The target is a DUF4031 domain-containing protein from Pseudomonadota, possibly a single domain of it. Its site spans helices, strands and loops, mixing hydrophobic side chains with histidines, arginines and aspartates.

Target sequence: MTVYVDDMRAQVGPHVLCHMIADTEAELHAMADAIGQPRHRYQGDHYDISWAQRARAVALGAMEITMRQAGSMHSRRKQLGFLGSPHDAVQWLRAHVASTRGRM

Starting minibinder, 85 residues: EDLDDLSDKAKLLLRIAWKLSQFLAVGDDDDDDDLDAALAALEDDDDLSEEERSTARELRRMVRERAGGGDPVEAFRDVFRQLAQ

All structures and outcomes here are computed, so real binding may differ. Each trial mutates the incumbent, the best design so far. Residues belong to the binder unless labelled as the target's.

## Trial 1

Problem: In helix 1, W18 lies against target H19, I21, H46 and H74 and hydrogen-bonds to target D45. In helix 4, R77 meets the like-charged target R9. Which way does predicted affinity move with W18R and R77W?

Solution: Downward. R18 forms a salt bridge with target D45 but loses target I21, while W77 spreads over target M8, R9, A10 and M67. Losing the ring at 18 may outweigh the added packing.

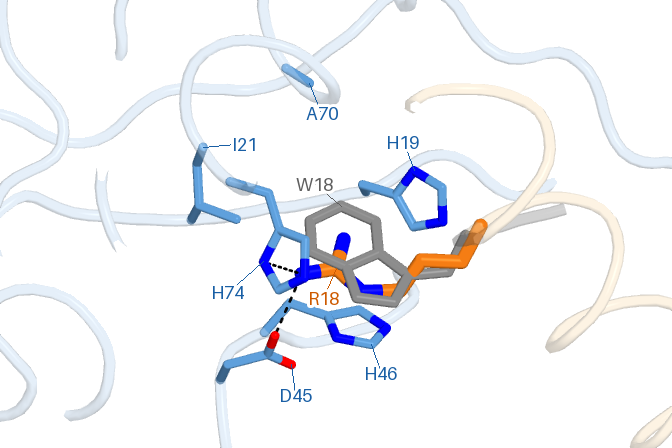
W18R near target I21 and D45, with the old side chain gray, the new orange and target residues blue. Here and below, any dashes link polar atoms that lie close in one sampled model; the description keeps to bonds found in a majority of the models.

## Trial 2

Problem: Loop residue L3 touches target H15, L17 and R41, while A17 in helix 1 grazes target M8. Do L3F and A17M enhance predicted affinity?

Solution: No, it is comparable, and the incumbent stays. F3 adds target I49 but loses a backbone hydrogen bond to target R41, and M17 rests on target M8. Gains and losses may cancel.

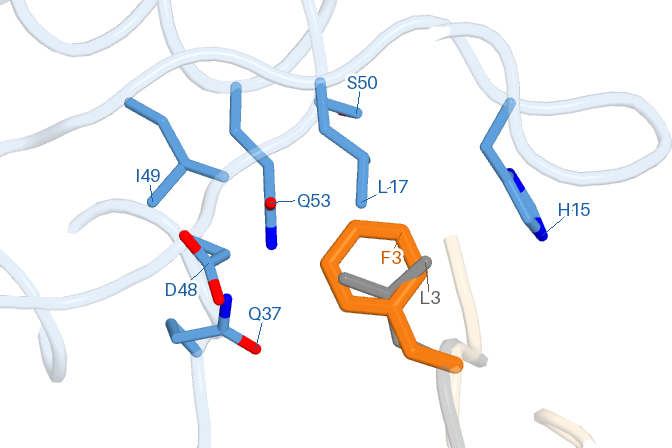
L3F beside target H15, L17 and I49.

## Trial 3

Problem: V26 in helix 1 skims target V97, and R77 adjoins target R9. How does the V26L, R77Y variant stack up against the incumbent on predicted binding?

Solution: Far ahead, and both mutations are kept. L26 contacts target L93 and V97, Y77 covers target M8, R9 and A10, and E74 pairs with target R9. Fuller hydrophobic packing and relief of charge repulsion could both contribute.

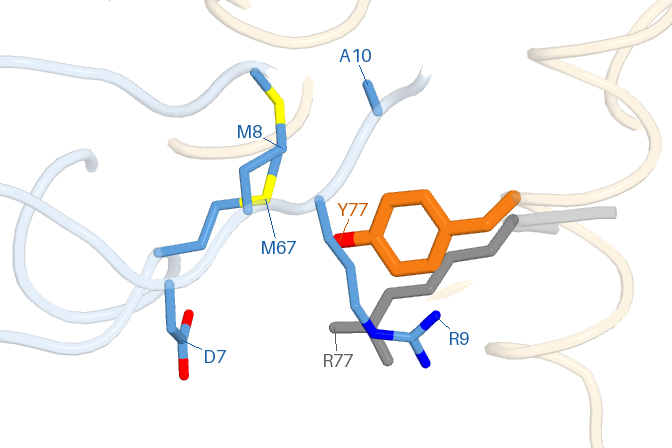
R77Y beside target M8, R9 and A10.

## Trial 4

Problem: S21 in helix 1 touches target M67, and Y77 covers target M8 through A10. In which direction, if any, do S21M and Y77F shift modelled binding?

Solution: Downward. M21 adds target H19, A70 and G71, but F77 and E74 both lose target R9. Methionine may crowd its neighbours, which shed contacts, or the tyrosine hydroxyl may matter.

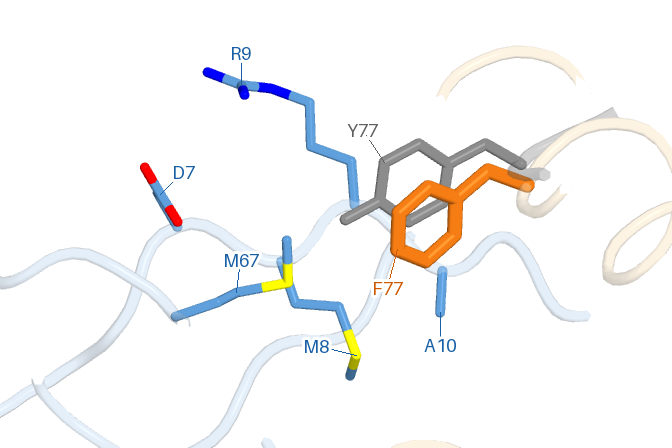
Y77F near target R9 and M67.

## Trial 5

Problem: In helix 1, Q22 hydrogen-bonds to target K78, and L24 contacts target M67 and R68. D34 in helix 2 pairs with target R68, while terminal Q85 has no steady partner. Is the Q22N, L24D, D34E, Q85I variant predicted to bind less well?

Solution: Yes, far less well. D24 gains a salt bridge to target R94, but those earlier contacts disappear, and L26 loses its packing. A charge replacing leucine may unsettle this helix end.

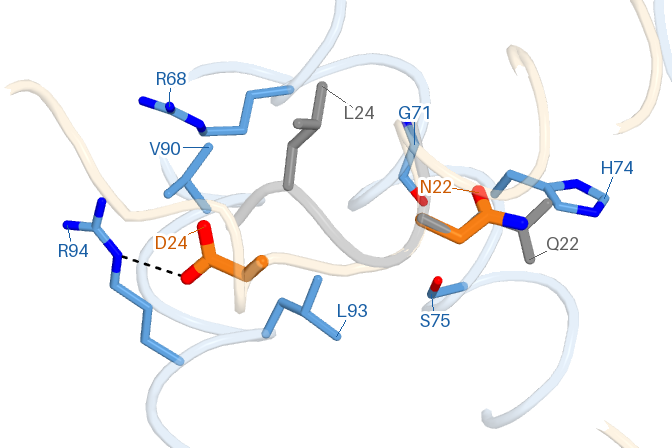
Q22N and L24D near target R68, H74 and R94.

## Trial 6

Problem: W18 hydrogen-bonds to target D45, A25 touches target R68 and V90, and F80 in helix 4 covers target A10 and Q11. K11 in helix 1 lacks a steady contact. Does the K11W, W18Y, A25E, F80M variant outperform the incumbent at predicted binding?

Solution: No, it greatly underperforms. W11 reaches target D48 and Y18 moves its hydrogen bond to target H74, but E25 and M80 hardly engage. Their lost packing plausibly contributes.

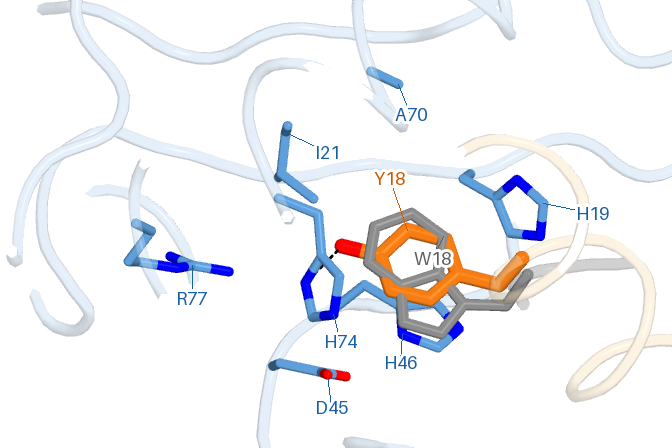
W18Y among target H19, D45 and H74.

## Trial 7

Problem: L24 contacts target M67 and bonds through its backbone to target R68, while Y77 lies along target R9. Where do L24F and Y77R take computed affinity?

Solution: Steeply downward. F24 retains only packing against target R68. R77 forms a salt bridge with target D7 but brings positive charge back beside target R9, a likely cost.

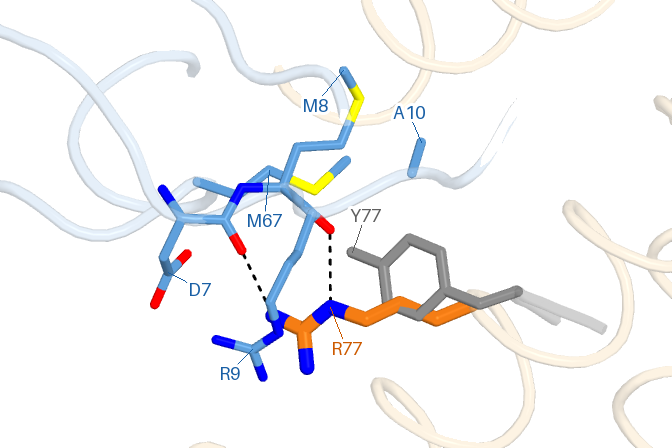
Y77R near target D7 and R9.

## Trial 8

Problem: S21 touches target M67, and Q22 contacts target G71, H74 and K78. In the following loop, G27's backbone bonds to target R94, which D29 grazes. Do S21T, Q22K, G27V and D29P enhance predicted affinity?

Solution: Yes, and all four carry forward. T21 and V27 preserve the old contacts, while K22 and P29 only brush the target. The contacts do not explain the gain, though threonine, valine and proline might stiffen the backbone.

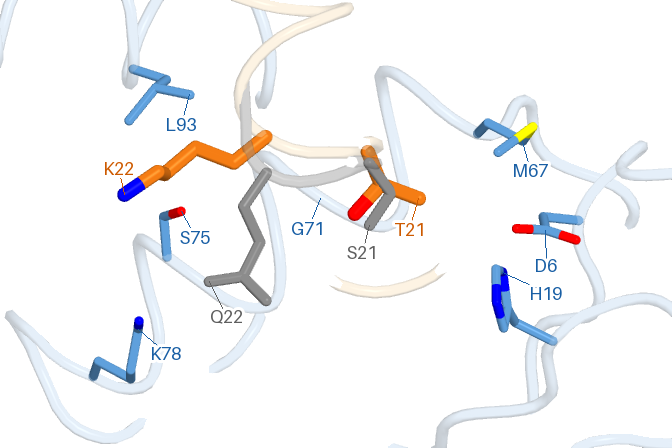
S21T and Q22K near target M67, G71 and K78.

## Trial 9

Problem: Terminal E1 grazes target H15, and K22 skims target S75. A25 touches target R68 and V90, and Y77 meets target R9 and A10. How does the E1Y, K22F, A25Y, Y77W variant compare on modelled binding?

Solution: Far behind. Y1, F22 and Y25 find target H15, H74 and L93 respectively, but W77 leaves target R9, L26 loses target L93 and V97, and D34 loses its salt bridge. Bulky rings may displace better interactions.

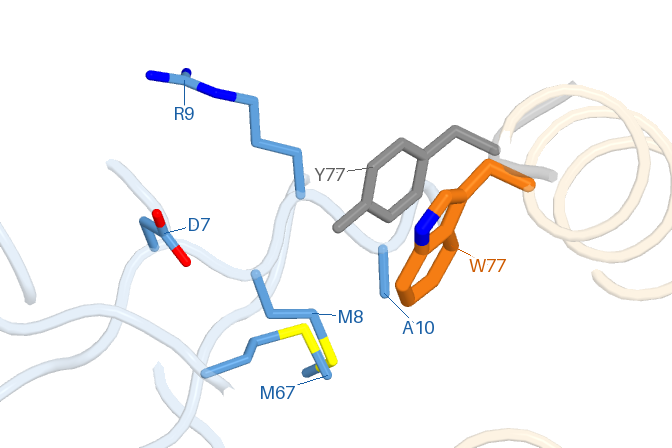
Y77W beside target M8, A10 and M67.

## Trial 10

Problem: L3 and helix 1's L14 share target L17, E1 skims target H15, and F80 covers target A10 and Q11. What direction does predicted binding take with E1P, L3A, L14M and F80L?

Solution: Sharply downward. M14 adds target H19 and D48, but P1 disengages, A3 loses target L17, and L80 scarcely reaches its partners. Smaller side chains at 3 and 80 probably leave gaps.

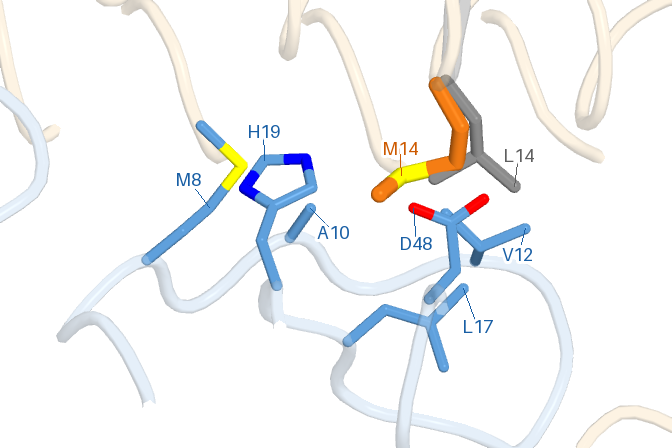
L14M among target V12, L17 and H19.

## Trial 11

Problem: K22 brushes target S75 and L93, and Y77 rests on target R9 and A10. Is the K22Y, Y77R variant expected to bind less well?

Solution: Yes, less well. Y22 settles against target S75 and L93, but R77 loses target A10 and sits by target R9. Repulsion is again a plausible cause.

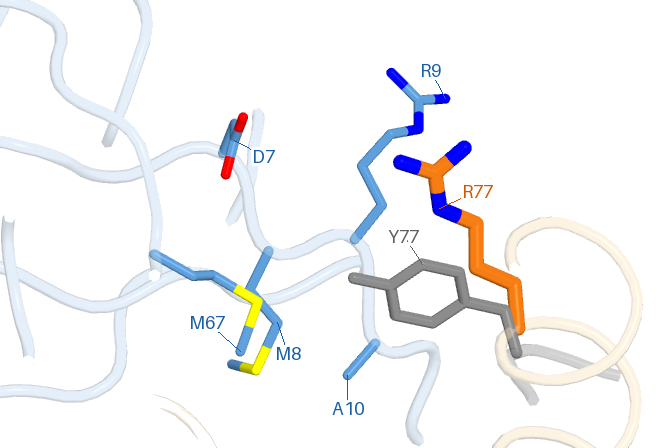
Y77R beside target R9 and A10.

## Trial 12

Problem: L14 contacts target V12 and L17, and T21 meets target M67. L26 lies against target L93, R94 and V97, and R81 in helix 4 against target Q11. Does the L14Y, T21K, L26I, R81W variant outperform the incumbent?

Solution: No, predicted binding is far worse. No reliable bound arrangement emerges, so contacts cannot supply a reason.

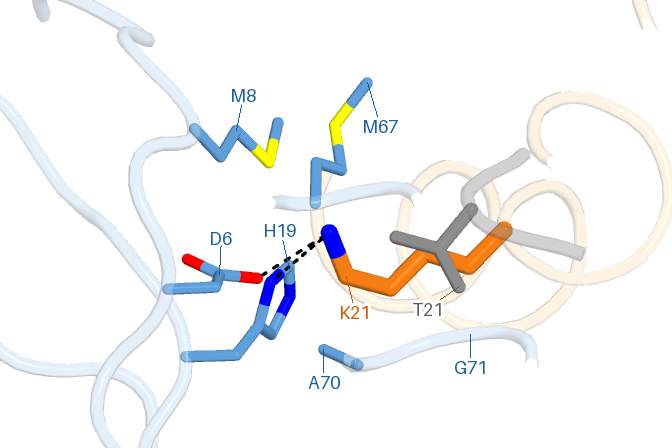
T21K near target H19 and M67.

## Trial 13

Problem: A17 lightly touches target M8, H19 and M67, and R81 leans on target Q11. Which way does predicted affinity move with A17S and R81A?

Solution: Essentially nowhere, so the incumbent stays. S17 remains marginal and A81 still meets target Q11, suggesting that the long arginine is dispensable.

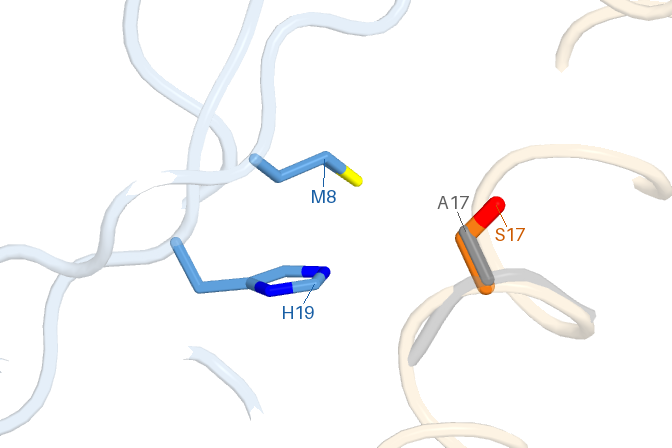
A17S beside target M8 and H19.

## Trial 14

Problem: A17 grazes target M8, and K22 skims target S75. A25 bonds through its backbone to target R94, and Y77 covers target R9 and A10. Do A17Y, K22Y, A25E and Y77V enhance computed affinity?

Solution: No, it is greatly diminished. Y17 presses against target M8, A10 and M67, and Y22 and E25 engage target S75. However, V77 has no steady partner, and E25 and V27 lack the backbone bonds to target R94. These losses likely dominate.

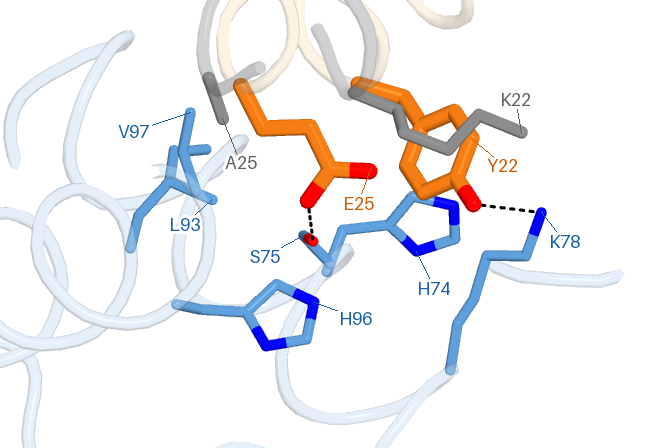
A25E and K22Y near target S75, K78 and L93, with the old binder overlaid on the new pose.

## Trial 15

Problem: E1 skims target H15 and S50, and A17 brushes target M8, H19 and M67. How does the E1D, A17S variant stack up on predicted binding?

Solution: Roughly level, and neither is kept. Both replacements touch the target only lightly, which may explain the tolerance.

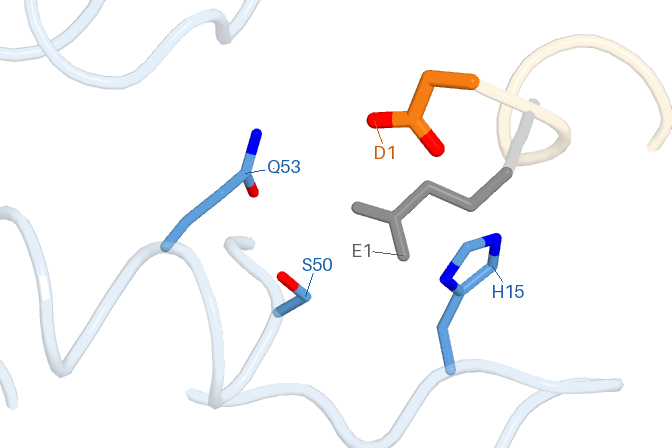
E1D near target H15, S50 and Q53.

## Trial 16

Problem: E1 grazes target H15 and S50, while the binder's own D45, in a loop, has no steady partner. Which way, if any, do E1D and D45S shift modelled binding?

Solution: There is no clear change, and the incumbent stays. D1 brushes target H15 and S45 remains unengaged, so both positions appear peripheral.

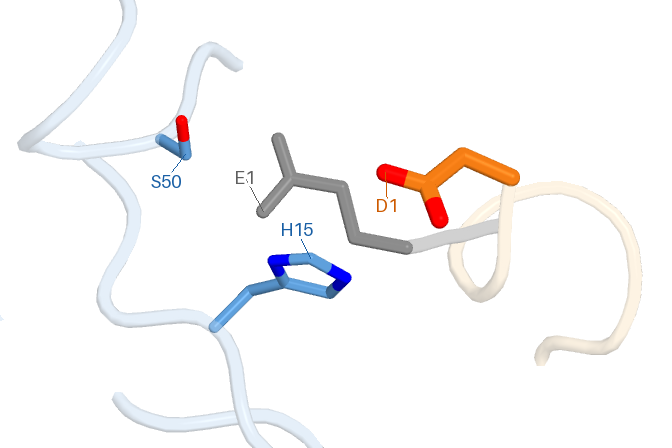
E1D beside target H15 and S50.

## What the predictions favor

The best design comes from trial 8 and carries S21T, Q22K, V26L, G27V, D29P and R77Y. Its interface is confidently modelled, and its predicted binding is far better than the start's.

Final sequence: EDLDDLSDKAKLLLRIAWKLTKFLALVDPDDDDDLDAALAALEDDDDLSEEERSTARELRRMVRERAGGGDPVEAFYDVFRQLAQ

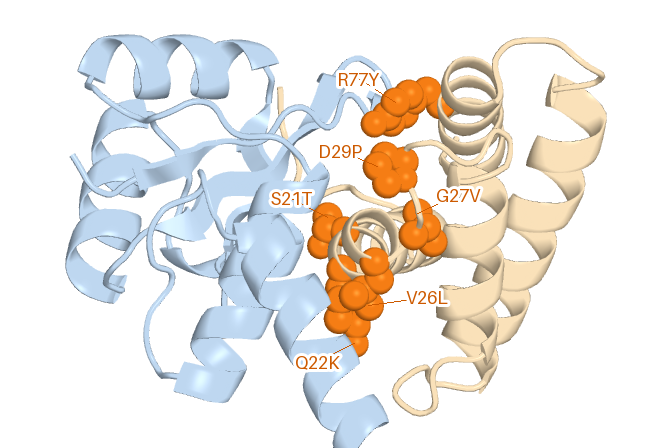
The final complex, with the target pale blue, the binder pale orange and side chains changed from the start as orange spheres.

Because mutations come in groups, individual preferences are inferences. The predictions favor leucines at 3 and 14 against target L17, tryptophan at 18 among the target's histidines, and leucine at 26 on target L93 and V97. Compact residues at 21 and 25 and leucine at 24 suit the surface around target M67 and R68, supported by backbone hydrogen bonds to target R68 and R94. D4 and D34 supply salt bridges to target R41 and R68. In helix 4, tyrosine at 77 and phenylalanine at 80 cover target R9 through Q11.

Positions 1, 17, 45 and 81 tolerate some change. The predictions disfavor positive charge beside target R9, acidic or aromatic residues at 24 and 25, long side chains at 21, and smaller ones at 3 and 80.